The head completion adaptor of an unclassified Caudoviricetes phage posed a problem of mixed chemistry: acidic and basic side chains lay beside exposed hydrocarbon, and a binder had to cover the nonpolar parts without stranding a charge. The starting design was an 86-residue helical minibinder. All structures and outcomes here were computed, so they are predictions of binding and not measurements.

Target sequence, possibly one domain of the protein: MKEYQIDRDTAESEFEQICETMGVEVDEDIMAKDDREDFAKHRERIIKSIMTGVVTVESGVPSVVCSDGETVVFREPTGGALLQPMKKGEDELNRIYKIAGSLTGGTAKLNKRPMKDYRPMMSLTSLFISM

Starting binder: MPSRRRRRRRWRRRRRAVARRLGITPDTLRDWEFDLALGGDSISAFIALREKDPAAANGLMREAVGGNATVEELRRKLADLRAALA

Here is the predicted structure of the unmutated complex.
């Protein structure tokens, strides 16, 4: 996306609605330094995605508008969705991917998505994992 | 049950430990997860590819950033490029 469709102030408000609705802690003062830096980067990526229309927000629930026109509505990050335990020998990096799948309709679909659709889904997933 | 704050701190600590073991920063790890859809063995394979064939690794990164390749196509291409180094 080359052009912004929503101004930054509106996108920031929509980002705050996502966090409030999904229970994401946004008090940066109580975060460790590395967590603050990581949160700030996810925040910036998501705000930009809202500004371009790649991410849309309805009543605090985000969706990704995919390049093929499909809109993927994120599931609420419940304990079951976020409590994907690591199996013996499983890398922590696989956990993030599995959670992204569970919030967006399954890993089989996620595997087939072009990277430009995958990245906003990962940005939102990463935000919710920090909850 | 641990609080959300305690769970978040444990999660972040584990990720920092993974990055240290791989010899990269946590920021690099996150960027590669975003840019290359890396997970599991894919990050180790990418590091090995970079060491042996940096031009191929750079090409894979450009393809991923271009956005049209699918997650599975990138993972397959990485696996193929890594196997060719054997």
């Amino acid at each position: 996306m080359k052009e912004y469709q929503i101004d930054r102030d509106t996108a920031e408000s929509e980002f705050e609605q996502i966090c409030e609705t999904m229970g994401v802690e946004v008090d940066e003062d109580i975060m460790a330094k590395d967590d603050r830096e990581d949160f700030a980067k996810h925040r910036e990526r998501i705000i930009k995605s809202i500004m371009t229309g790649v991410v849309t927000v309805e009543s605090g629930v985000p969706s990704v508008v995919c390049s093929d026109g499909e809109t993927v509505v994120f599931r609420e990050p419940t304990g079951g969705a976020l409590l994907q335990p690591m199996k013996k020998g499983e890398d922590e990096l696989n956990r993030i991917y599995k959670i992204a799948g569970s919030l967006t309709g399954g890993t089989a679909k996620l595997n087939k998505r072009p990277m430009k659709d995958y990245r906003p889904m990962m940005s939102l997933t990463s935000l919710f994992i920090s909850m | 049950m641990p609080s959300r704050r305690r769970r978040r701190r444990r999660w972040r600590r584990r990720r920092r430990a993974v990055a240290r073991r791989l010899g990269i920063t946590p920021d690099t790890l996150r960027d590669w997860e975003f840019d290359l859809a890396l997970g599991g063995d894919s990050i180790s394979a990418f590091i090995a590819l970079r060491e042996k064939d940096p031009a191929a690794a750079n090409g894979l990164m450009r393809e991923a950033v271009g956005g049209n390749a699918t997650v599975e196509e990138l993972r397959r291409k990485l696996a193929d490029l890594r196997a060719a180094l054997a």

Each trial was made on the incumbent, the best design up to that point. Substituted positions always belong to the binder, and the residues they contact belong to the target.

Trial 1 made N68E in a loop, where the asparagine had hydrogen-bonded to target K116. The substitution did not move predicted binding, and the starting design stayed. Glutamate formed a salt bridge with the same lysine, apparently an even trade of one polar contact for another.

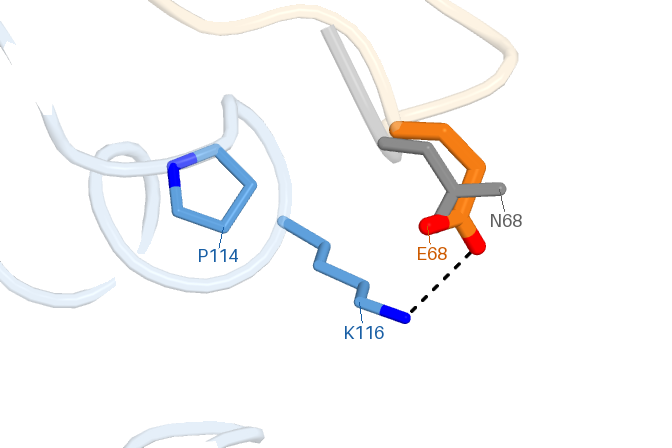
N68E beside target P114 and K116, with the old side chain gray, the new one orange and target residues blue. Here and below, any dashes link polar atoms that lie close in one sampled model; the text follows the consensus of the predictions, so the two can differ.

Trial 2 made F34D/L36Y/A69L. In helix 2, F34 had rested against target H42, R45, M122, S123 and S126, while L36 grazed M115; loop residue A69 had shared a backbone hydrogen bond with M115. The variant came out far behind the incumbent in the prediction. No reliable pose emerged. Putting a carboxylate beside M122 may have been costly, but the substitutions could not be separated.

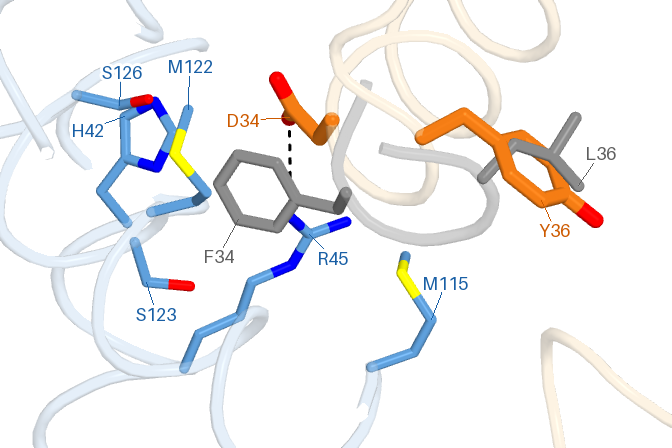
F34D and L36Y with target H42, R45, M115, M122, S123 and S126.

Trial 3 made R8A/E33L/R75N. R8 in helix 1 had lain against target E25, S130 and M131, E33 in helix 2 had a backbone hydrogen bond with Y118, and R75 in helix 5 leaned on Y97. The result was an essentially unchanged binder by prediction, and was not kept. A8 retained S130, L33 met L93, and N75 had no lasting partner. The new nonpolar contact may have offset the losses.

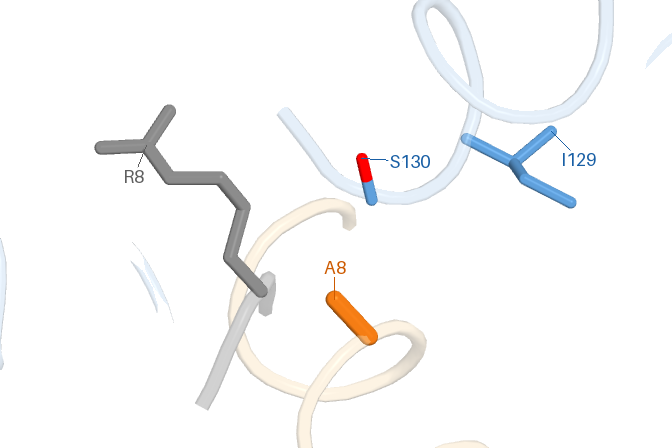
R8A near target I129 and S130, with the old binder overlaid on the new pose.

Trial 4 made L29M/E33D/L36F in helix 2, where L29 had touched target L93, E33 had bonded to Y118, and L36 had skimmed M115. The target was predicted to be held about equally tightly, so the incumbent stood. M29 lost L93, D33 paired with R45, and F36 settled against L93, I96 and M122. There was evidently room for a ring, though the set brought no net gain.

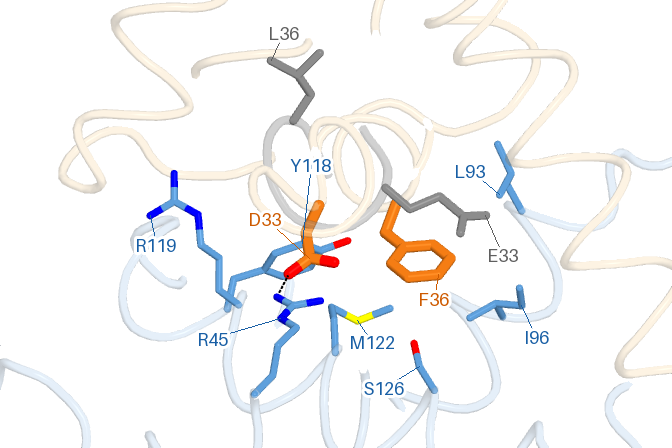
E33D and L36F among target R45, L93, I96, Y118, R119 and M122.

Trial 5 made R15G/A37E/R75H. R15 in helix 1 had brushed target E92 and L93, loop residue A37 had sat against M115 and Y118, and R75 against Y97. Predicted binding was far worse than the incumbent's. The pose shifted: E37 formed salt bridges with R45 and R119 and H75 kept Y97, but G15 had no steady contact and binder W11 left target I129. Glycine may have weakened helix 1, or the new charge may have pulled the binder out of place.

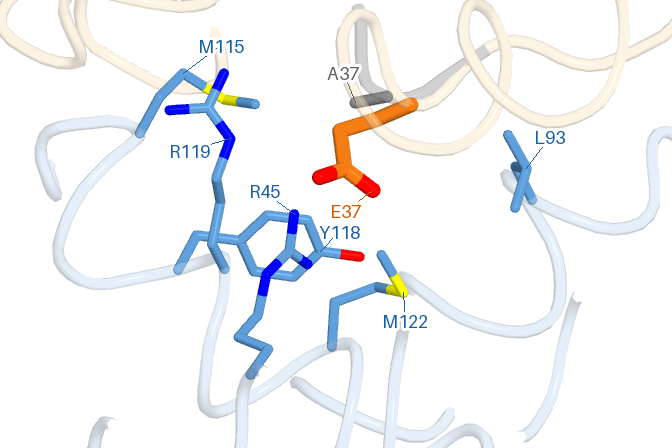
A37E near target R45, M115, Y118 and R119, with the old binder superposed on the new pose.

Trial 6 made D35E/T70E/V71W. D35 in helix 2 had lightly touched target M115 and R119, and loop residue T70 had lain along K112 and R113. V71, in helix 5, had nestled among Y97, N111 and Y118, its backbone bonded to that of R113. The modelled grip was greatly loosened. No dependable pose was found; tryptophan was plausibly too large for the valine's niche.

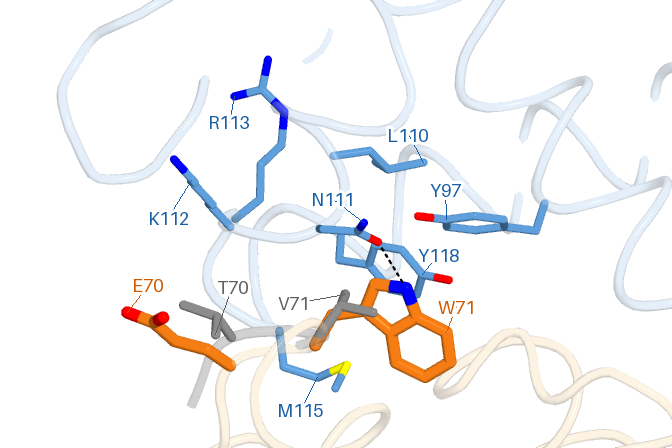
V71W and T70E with target Y97, N111, K112, R113 and Y118.

Trial 7 made N58R/V65E/N68E. In helix 4, N58 had no regular partner and V65 had a backbone hydrogen bond to target R119; N68 bonded to K116. The set improved predicted binding and became the incumbent. E68 paired with K116, E65 only grazed R119, and R58 made no steady contact. Since N68E alone had been neutral, the gain presumably needed at least one of the others, but the contacts did not explain it.

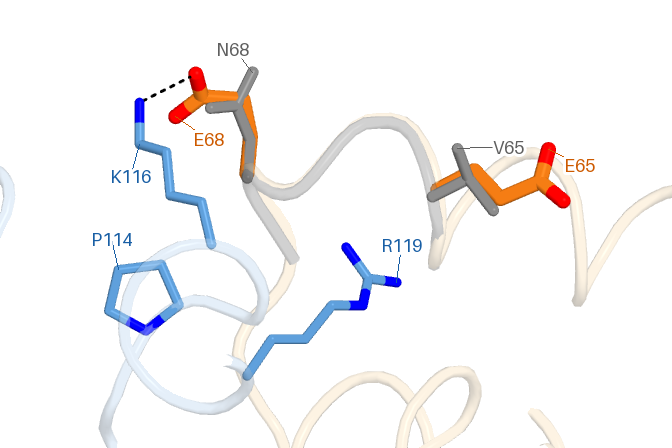
N68E and V65E near target P114, K116 and R119.

Trial 8 made L36W/A64W/V71F. L36 had been at the edge of target M115, A64 in helix 4 had a backbone bond to R119, and V71 occupied its niche by Y97, N111 and Y118. The design fell far behind the incumbent in computed binding. W36 made only glancing contacts, while W64 and F71 both pressed on M115. Binder E33 lost its bond to Y118 and binder F34 left M122, suggesting that the added bulk disturbed the fit nearby.

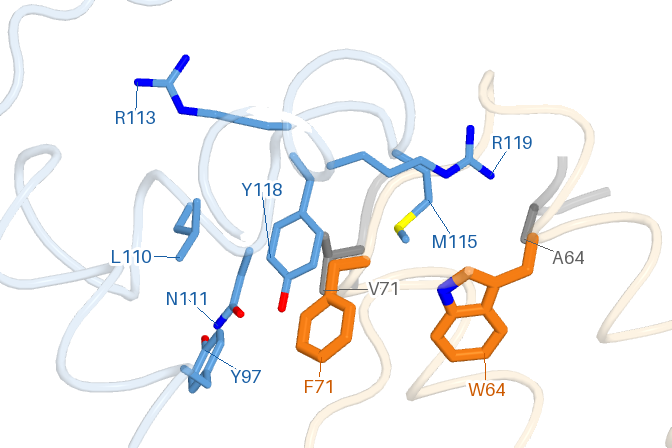
V71F and A64W around target Y97, N111, M115, Y118 and R119.

Trial 9 made E65K, replacing the glutamate that skirted target R119. It gave an equivalent binder in the prediction, and E65 was retained. Lysine was just as peripheral. Tolerance of a charge reversal argued against attraction to R119 as the source of the gain in trial 7.

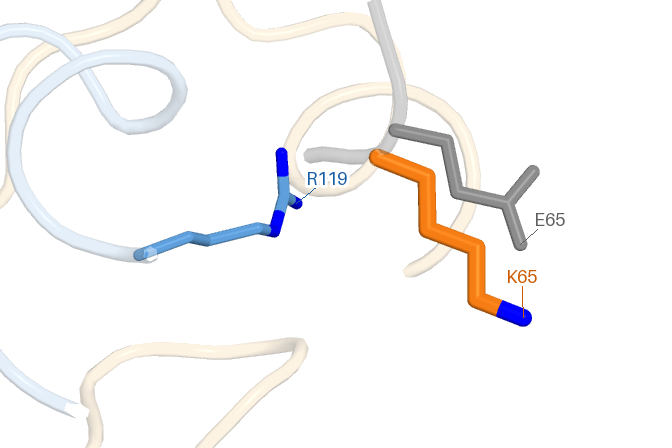
E65K beside target R119.

Trial 10 made A37V/E68N/R75E, where A37 had contacted target M115 and Y118, E68 had paired with K116, and R75 had rested on Y97. The target was expected to be held more weakly. V37 kept only a faint touch on Y118, N68 returned to a hydrogen bond with K116, E75 had no stable partner, and binder V71 lost Y97. The branched valine may have fitted poorly where alanine had sat close.

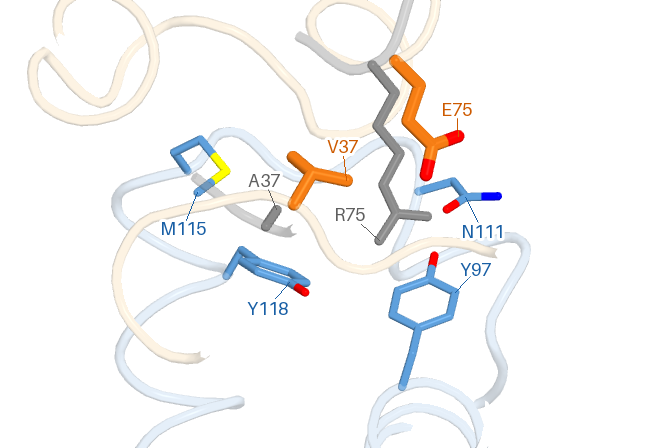
A37V and R75E with target Y97, N111, M115 and Y118.

Trial 11 made F34P/D41V/R50H. F34 had covered target R45, M122, S123 and S126, loop residue D41 had brushed D91, and R50 in helix 3 had no steady contact. Predicted binding was about level, and the incumbent remained. In a shifted pose, P34 touched only R45, V41 grazed N94, and H50 stayed uninvolved. The aromatic ring seemed dispensable, at least in this combination.

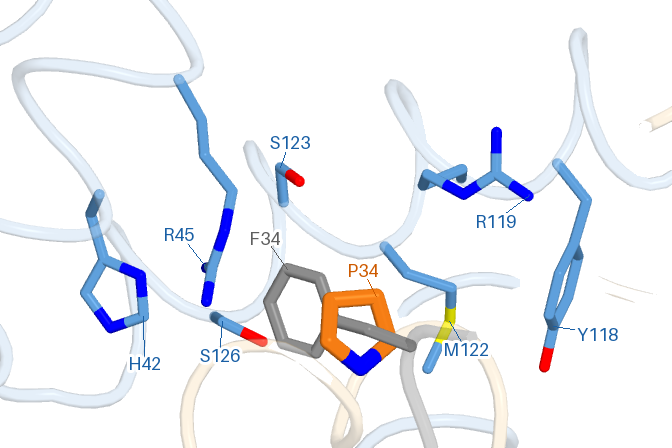
F34P near target H42, R45, M122, S123 and S126.

Trial 12 made F34L alone, replacing the same ring against target R45, M122, S123 and S126. The modelled grip tightened, and this became the incumbent. Leucine contacted only M122, while binder D35 took over from binder D31 in pairing with target R45. A smaller hydrophobic side chain probably suited the methionine while leaving room around the arginine.

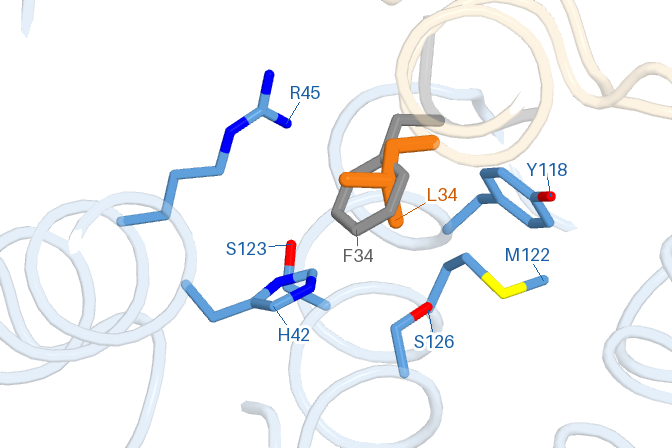
F34L with target H42, R45, Y118, M122, S123 and S126.

Trial 13 made A37P/E68L/L74M. A37 had lain on target M115 and Y118, E68 had paired with K116, and L74 in helix 5 had also touched M115. The set impaired predicted binding. P37 and M74 kept M115, but position 37 lost Y118, and L68 merely brushed P114 and K116. The missing salt bridge or a proline-constrained loop could have been responsible.

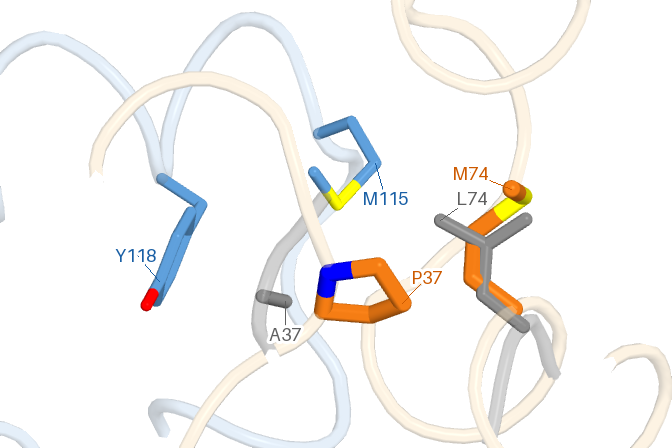
A37P and L74M beside target M115 and Y118.

Trial 14 made R30Q/D35A/L36Q in helix 2. R30 had paired with target D38 and leaned on H42, D35 had formed salt bridges with R45 and R119, and L36 had grazed M115. The prediction placed it far behind the incumbent. Q30 scarcely reached R45, A35 had no steady partner, and Q36 met M122 as binder L34 lost it. Removing complementary charges of both signs was a likely cause.

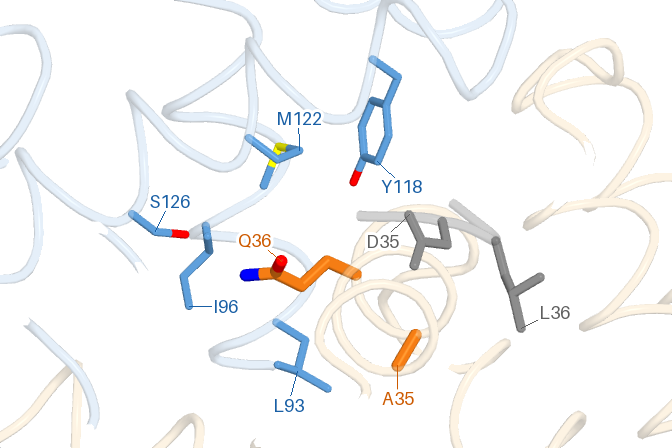
L36Q and D35A near target L93, I96, Y118 and M122, with the old binder laid over the new pose.

Trial 15 made D27S/G66A/R75Q. Neither D27 in helix 2 nor G66 in helix 4 had a steady contact in the incumbent, and R75 lay on target Y97. This made for a better predicted binder and was carried forward. S27 sat against D38 and hydrogen-bonded to K41, Q75 bonded to N111, and A66 stayed off the target. Serine may have relieved repulsion from D38 and alanine may have steadied its helix, though neither was tested alone.

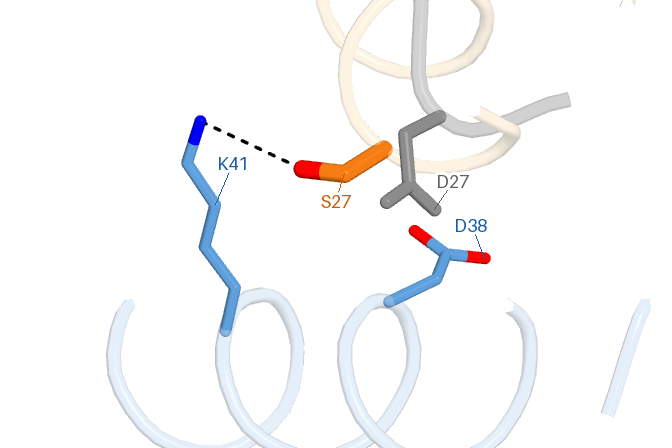
D27S beside target D38 and K41.

Trial 16 made S42Y in helix 3, where the serine had a backbone hydrogen bond with target D91 and another hydrogen bond with N94. The target was predicted to be held far more weakly. Tyrosine kept neither bond, and binder W11 lost target L93. The ring was probably too large to sit where the short hydroxyl had fitted.

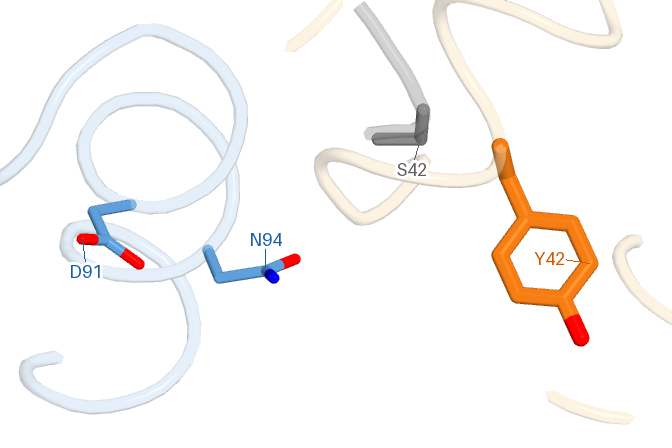
S42Y with target D91 and N94.

The best design overall came from trial 15. It carried D27S/F34L/N58R/V65E/G66A/N68E/R75Q, had a confidently modelled interface, and was predicted to bind far better than the start.

Final binder: MPSRRRRRRRWRRRRRAVARRLGITPSTLRDWELDLALGGDSISAFIALREKDPAAARGLMREAEAGEATVEELQRKLADLRAALA

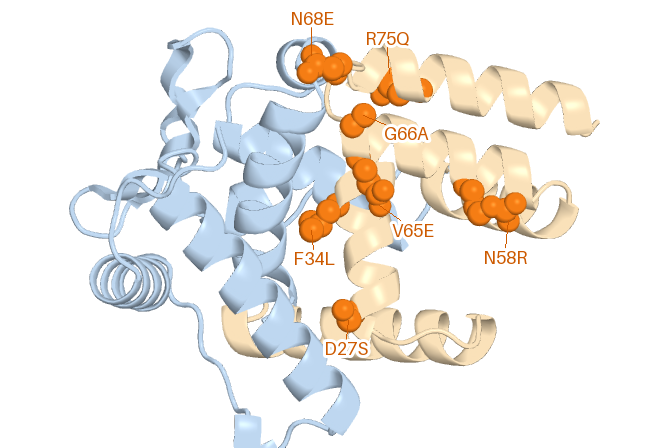
The final complex, with the target pale blue, the binder pale orange and the side chains that differ from the start as orange spheres.

For this target, the predictions favored close-fitting side chains flanked by matched charges. The clearest evidence came from single substitutions: leucine over phenylalanine at binder position 34, against target M122, and serine over tyrosine at 42, by target D91 and N94. Combined substitutions suggested, less securely, keeping binder R30 opposite target D38, binder D35 opposite target R119, and binder E68 by target K116, with neutral polar residues at 27 and 75. Binder W11 covered target L93 and I129, and backbone bonds from binder positions 67 to 72 followed target N111 to K116, although neither feature was tested in isolation.

The predictions also favored keeping binder A37 and V71 compact, since every set that enlarged either fared worse. Bulk at 42 and aspartate at 34 looked best avoided, the latter on evidence from a combination only. Position 65 accepted either charge, and a new salt bridge alone did not ensure better predicted binding.